# Side-chain requirements of a minibinder against a PemK-like protein

The surface of the PemK-like protein covered by the binder comprised a helix bearing exposed hydrophobic residues and a pair of glutamates, together with neighbouring strands and loops. The binder was a 63-residue miniprotein of two helices joined by a loop.

Target sequence: MMEFNIFDILYVKTNVNTSARSHVQQIERPVVIIQNDSGNKFAPTLIVMCLTSKIKKVEQPTHEVIKASKSNGLKCDSMVLGEQIFTIDKRDVVEKWGNIDNEEDRLLVEKCFLANLYGKKKIRVEELA

Starting binder sequence: MLTKKEKKKEIKKEFRKEAQKMYEAYEKLVKKYGPNSKEVRKYLPQLIVDYIRLRQKYLEALR

Co-folded model of the target and the binder:
């Protein structure tokens, strides 16, 4: 049985509501778990933020680059997309790649989430997708 | 009275106002205890849940 921990890097295939424009989009990409471990153990769902290997717009406050490492399992350096935060079903997880295990990178992930609360000019409603 | 575009703009504005209130509450804890403190880090899981609920509310309103 797959075990989930906060800051795990997972590869997922899931359908999400991104914005009113697309109704439902399928995403297939790495994500990072930001849900606490009580939720990770007992809930049927996970709260995650997407990652991308397309490193653009690094100035956006919800974007931070995480370097690939053996422990986190990323295939290449990847950017967290904090504005792409979703609740997903555990059944949509394809595999676990690793865990972000160093404090510096964990703080960067947390900062990506927190930017959703204050960054009104750079975080449009479309980015709720 | 309001157009669909104007109504959506008002909904987005209200979402930002609510999110800003959440950030200000978080910042008060940071000022009191420090950004890496046990107190702030314990608060973060609840803040994430609250934000997800807020976001879902406003996504539904934008539909």
């Amino acid at each position: 049985m797959m075990e989930f921990n906060i800051f795990d890097i997972l590869y997922v295939k899931t359908n999400v509501n991104t914005s009113a424009r697309s109704h439902v989009q399928q995403i297939e990409r790495p994500v990072v778990i930001i849900q606490n471990d009580s939720g990770n153990k007992f809930a049927p769902t996970l709260i995650v933020m997407c990652l991308t290997s397309k490193i653009k717009k690094v100035e956006q406050p919800t974007h931070e680059v995480i370097k690939a490492s053996k422990s986190n399992g990323l295939k290449c350096d990847s950017m967290v997309l904090g504005e792409q935060i979703f609740t997903i079903d555990k059944r949509d997880v394809v595999e676990k790649w690793g865990n972000i295990d160093n404090e510096e990178d964990r703080l960067l992930v947390e900062k990506c989430f927190l930017a959703n609360l204050y960054g009104k000019k750079k975080i449009r409603v479309e980015e709720l997708a | 009275m309001l157009t669909k575009k104007e109504k959506k703009k008002e909904i987005k504005k209200e979402f930002r106002k609510e999110a800003q209130k959440m950030y200000e509450a978080y910042e008060k804890l940071v000022k009191k205890y420090g950004p890496n403190s046990k107190e702030v880090r314990k608060y973060l899981p609840q803040l994430i849940v609250d934000y997800i609920r807020l976001r879902q509310k406003y996504l539904e309103a934008l539909r």

In the starting model, binder helix 1 lay over target L114, L117 and Y118. Helix 2 ran from target E103 and E110, across F113, to the strand residues I47 and I85. Each mutant was made from, and compared with, the best design so far, termed the parent sequence. All structures and outcomes were computed, and none was confirmed by experiment.

## The strand isoleucines and the end of the target helix

With I52L, the predicted association of the binder with the target improved. Binder position 52, in helix 2, rested against target I47 and I85 both before and after the substitution. Leucine branches further from the backbone than isoleucine and generally suits helices better, so it may have fitted this hydrophobic patch more comfortably or steadied the helix. I52L was carried into the parent sequence.

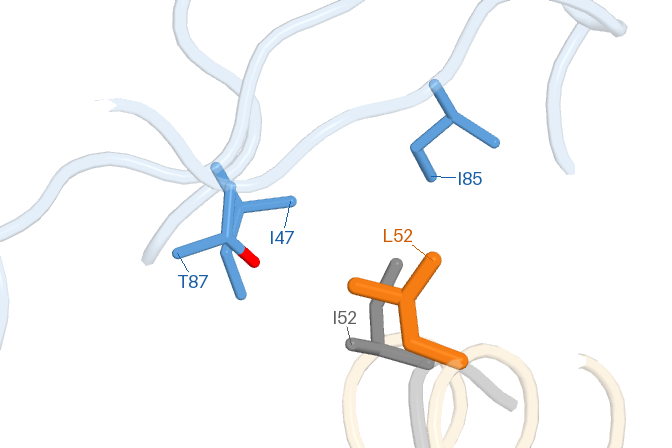
Binder I52L beside target I47, I85 and T87, with the old side chain in gray, the new one in orange and target residues in blue. Throughout, dashed lines are the polar contacts of just the one model drawn; only those that persist from model to model count as bonds in the text.

Predicted affinity following R16K and Y23F, both in helix 1, decreased sharply relative to the parent sequence. Binder R16 had hydrogen-bonded to the backbone of target N116 and L117, while Y23 had lain against target L117 and Y118. The mutant could not be placed reliably on the target, and loss of either the guanidinium group or the hydroxyl could have been responsible.

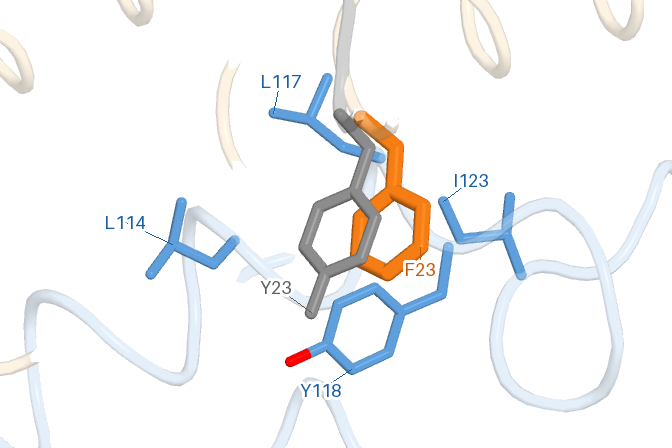
Binder Y23F with target L114, L117, Y118 and I123.

Adding Y23F alone was predicted to make binding far weaker. Again no dependable binding mode emerged, so removing the hydroxyl was sufficient without R16K. The tyrosine had shown only packing against target L117 and Y118, which phenylalanine might also provide, and the contacts therefore did not explain the size of the loss.

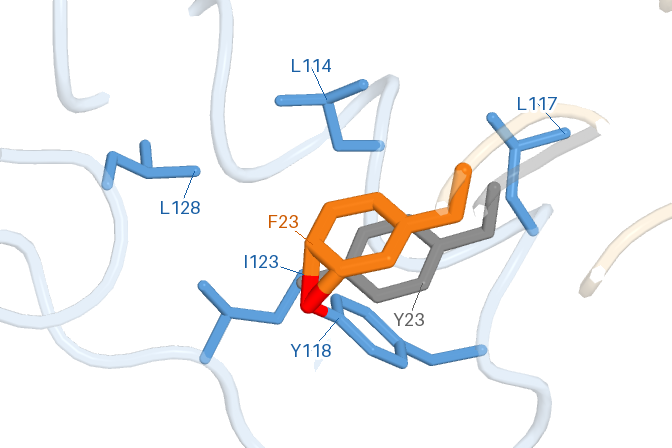
Binder Y23F among target L114, L117, Y118, I123 and L128.

With N36H and L52A, the modelled association deteriorated greatly. In the binder loop, N36 had only grazed target E103, whereas H36 leaned on target L107. In helix 2, A52 kept target I47 but no longer reached I85. Binder I48 also lost target I47 and M22 lost target L117, although R41 gained target L107 and Y51 gained target I85. Alanine probably left the strand patch underfilled, but its effect was not separated from that of the histidine.

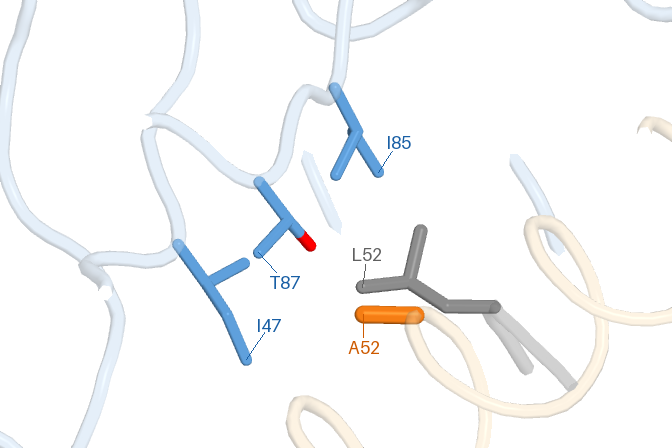
Binder L52A facing target I47, I85 and T87.

Computed affinity following Y51F and L52S fell far below that of the parent sequence. Binder F51 retained the tyrosine's contacts with target F113, N116 and L117 and added I85, while S52 held only target I47. The binder shifted, bringing its L62 onto target A20 and taking its M22 off target L117. A small residue at position 52 had again accompanied a large loss, suggesting a need for hydrophobic bulk, although Y51F may have contributed.

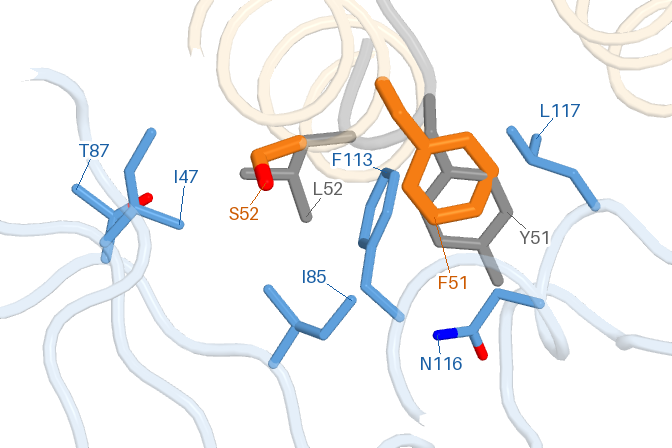
Binder Y51F and L52S with target I47, I85, F113, N116 and L117.

Introducing Y23F with R63Q was expected to weaken binding severely. The binder's C-terminal R63 had merely brushed target A20 and S22, and the mutant had no trustworthy position on the target. Y23F alone had behaved the same way, so little could be inferred about the glutamine.

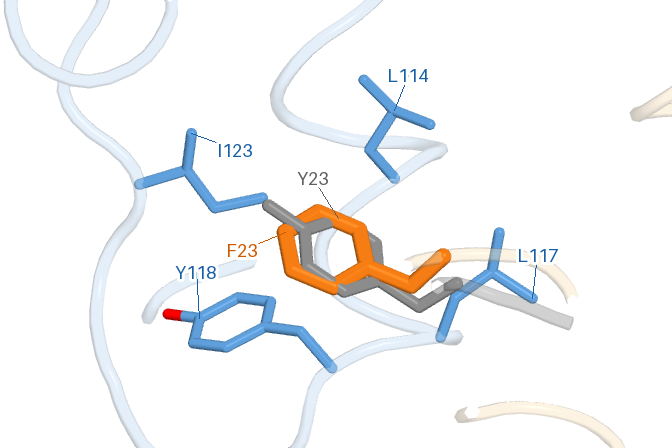
Binder Y23F near target L114, L117, Y118 and I123.

With A19S and L47Q, the predicted association deteriorated markedly. Binder A19 in helix 1 and L47 in helix 2 had converged on target L117, with L47 also touching target F113. The mutant's placement was uncertain. Both substitutions put polar groups into a hydrophobic contact, where shedding water is costly, and either might have disrupted it.

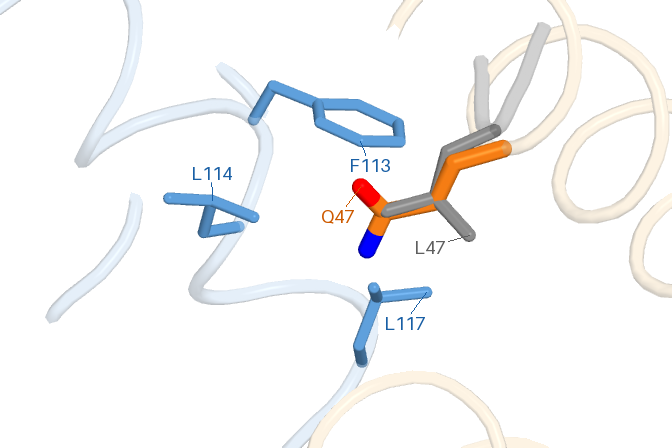
Binder L47Q, with the mutant laid onto the parent's pose, beside target F113, L114 and L117.

## The binder loop and the rim of the interface

Predicted affinity following N36K and P45L increased over that of the parent sequence. Binder K36 exchanged the asparagine's glancing contact with target E103 for packing against target L107. In helix 2, L45 kept the proline's contact with target N36 and also reached target I6. Leucine may have buried more surface and regularised the helix, while lysine brought a positive charge near an acidic region. Neither could be credited individually, and both joined I52L in the parent sequence.

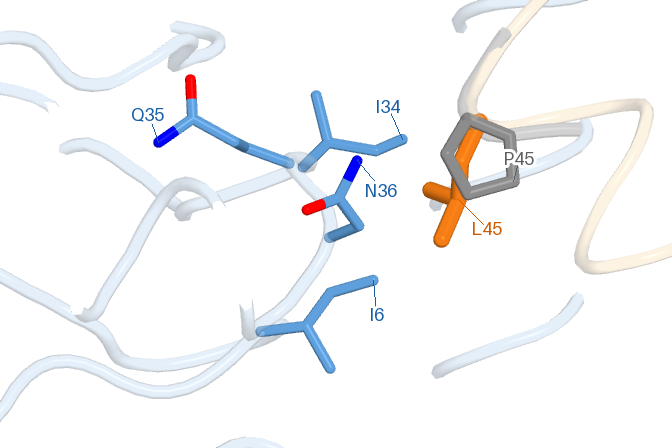
Binder P45L against target I6, I34, Q35 and N36.

Adding Q20N and E27Q to helix 1 made no appreciable difference to predicted binding. Binder Q20 had lightly touched target L117, Y118 and G119, whereas N20 formed a main-chain hydrogen bond with the backbone of L117, an interaction that needs no particular side chain. Position 27 had no stable partner in either form, and binder L47 lost contact with target F113. Neither substitution was retained.

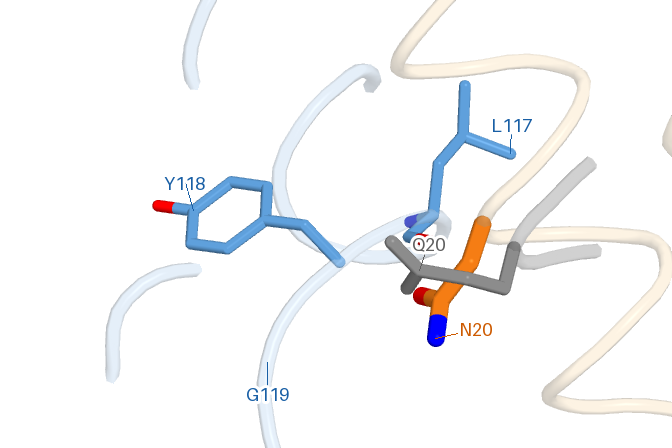
Binder Q20N beside target L117, Y118 and G119.

With Q20N and P35L, the modelled association held. Binder N20 again made the backbone bond to target L117, and L35 in the loop reached target L107, where proline had made no lasting contact. Binder Y23 gained target L114 and L45 gained target I34, but R41 came close to the similarly charged target R106. Repulsion may have offset the added packing, or the new contacts may have been worth little.

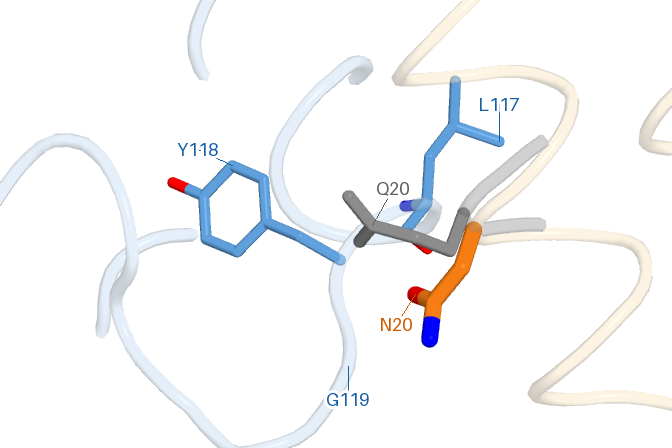
Binder Q20N with target L117, Y118 and G119.

## The acidic patch

Computed affinity following Y23F and R41K decreased steeply from that of the parent sequence. Binder R41, early in helix 2, had formed salt bridges with target E103 and E110, but no reliable complex was obtained for the mutant. The missing tyrosine hydroxyl was the likely cause, given the earlier behaviour of Y23F alone.

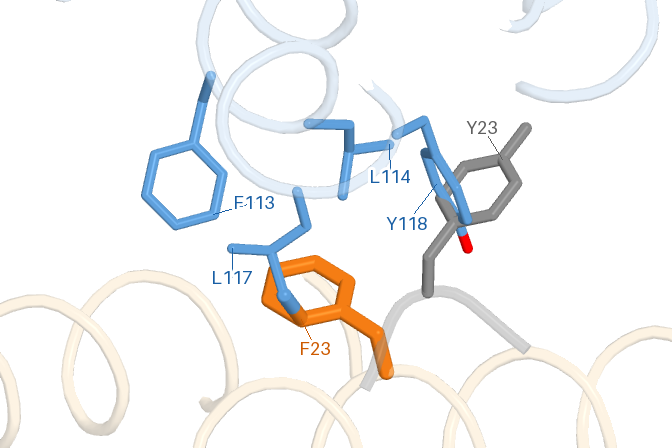
Binder Y23F with target F113, L114, L117 and Y118.

Combining Q20N with R41K was predicted to leave binding much the same. Binder K41 preserved both salt bridges and also lay against target E110, while N20 only skimmed target L117, Y118 and G119. Binder R16 gained target G119, and L47 lost target F113. Lysine thus appeared able to supply the charge that arginine had provided.

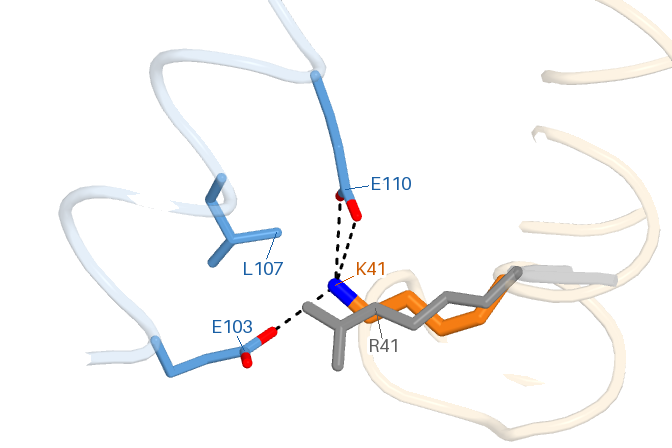
Binder R41K facing target E103, L107 and E110.

With R41K alone, the computed association held. The lysine again paired with target E103 and E110, and binder K36 gained contact with E103. The glutamates seemed to accept either cation, which reinforced the attribution of the earlier loss to Y23F. The parent sequence kept R41.

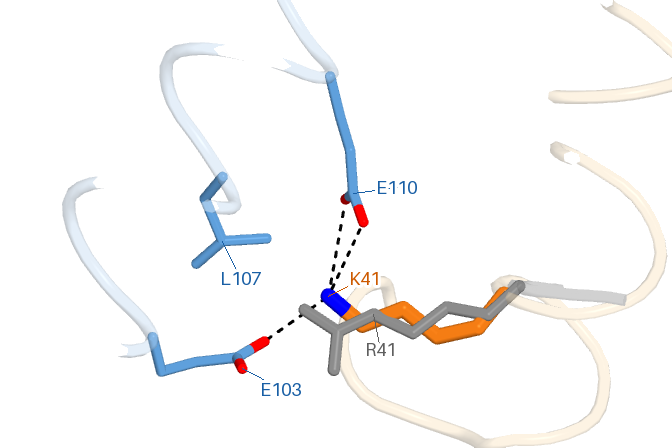
Binder R41K beside target E103, L107 and E110.

## The flank of helix 1 and the adjoining loop

Predicted affinity following E10K and Q20N was maintained at about the parent's level. Binder position 10 had no persistent target contact with either charge, which probably explained why the reversal was tolerated. N20 made only marginal contact with target L117 and Y118, so its backbone bond was not a consistent feature. Binder Y23 gained target L114, while L47 lost target F113.

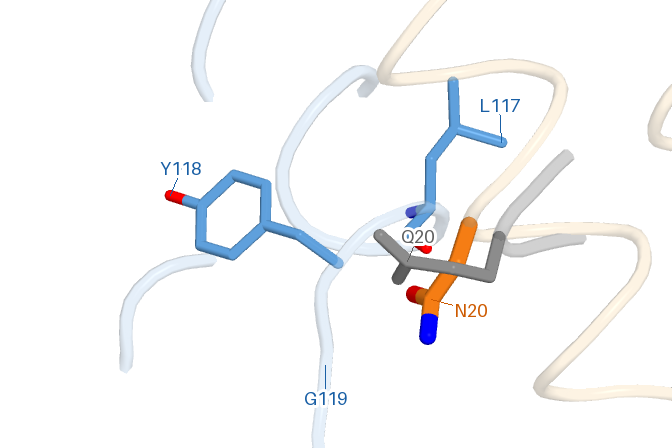
Binder Q20N near target L117, Y118 and G119.

Adding E27Q alone was expected to leave binding essentially unchanged. Neither glutamate nor glutamine at this helix 1 position engaged the target steadily, so removing the charge apparently had no interaction to disturb.

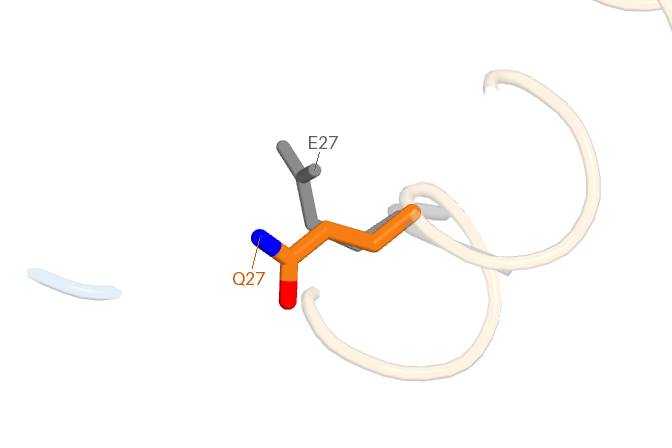
Binder E27Q, with no target residue close enough to be drawn.

With P35L alone, the modelled association stayed about level. Binder L35 settled against target L107, but K36 lost its contact with that residue, and binder L59 lost target A20. One loop side chain seemed to have replaced another on the same leucine without net benefit, and the parent sequence kept P35.

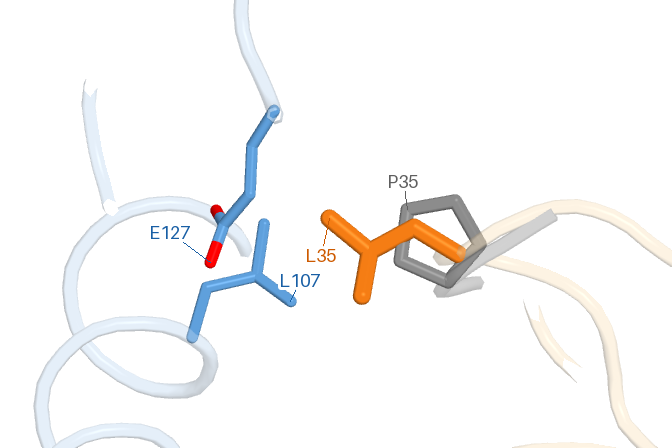
Binder P35L with target L107 and E127.

## The middle of helix 2 and the C-terminus

Predicted affinity following I48L and R63A decreased relative to the parent sequence. Binder L48 touched target I34, I47 and F113 just as isoleucine had, and A63, like arginine, only grazed target A20. The contacts therefore did not account for the decline. A poorer fit of leucine among these hydrophobic residues was plausible, but so was some contribution from the lost arginine.

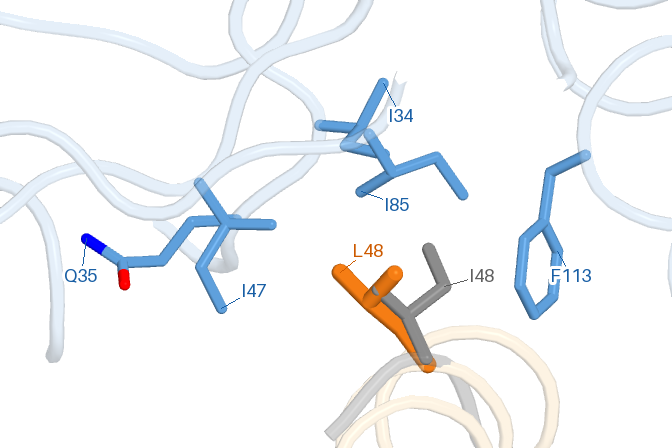
Binder I48L among target I34, Q35, I47, I85 and F113.

Adding R63D was predicted to make little difference to binding, and it was not retained. Binder D63 gave up the faint contact with target A20, while K12 gained one with target E126. Since the terminus tolerated even a charge reversal, I48L was the likelier cause of the preceding decline, although it was never tested alone.

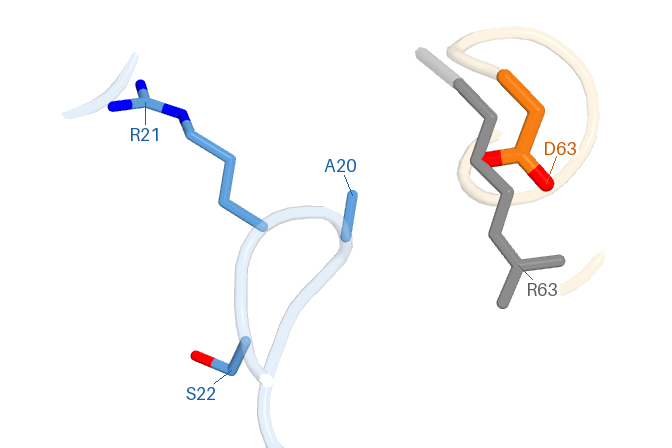
Binder R63D near target A20, R21 and S22.

## The interface as a whole

The best design carried N36K, P45L and I52L, and its predicted binding was far better than that of the starting design.

Final binder sequence: MLTKKEKKKEIKKEFRKEAQKMYEAYEKLVKKYGPKSKEVRKYLLQLIVDYLRLRQKYLEALR

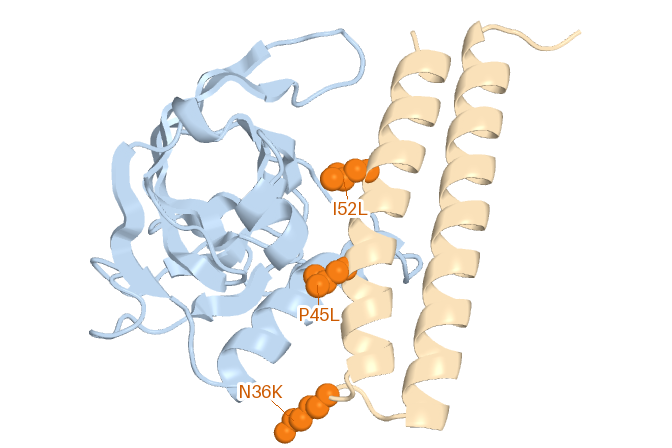
The final complex, with the target in pale blue, the binder in pale orange and side chains that differ from the start as orange spheres.

The predictions favoured a continuous hydrophobic face. Binder A19, M22, Y23, Y26, L44, L47 and Y51 covered target F113, L114, L117 and Y118, while binder I48 and L52 covered target I34, I47 and I85. Tyrosine over phenylalanine at position 23 was the clearest preference. Leucine was preferred at position 52, whereas isoleucine was probably better at 48, suggesting that side-chain shape had to be matched site by site.

Around this face, the favoured design placed a cation at position 41, where arginine and lysine served similarly, against target E103 and E110. K36 and L45, beneficial as a pair, extended the interface to target L107 and I6. Binder R16 and R55 hydrogen-bonded to the target backbone, although neither was varied alone. Binder positions 10, 20, 27, 35 and 63 tolerated substitutions without evident gain. The predictions argued against removing the Y23 hydroxyl and, on the evidence of paired substitutions, against shrinking position 52 or making positions 19 and 47 polar.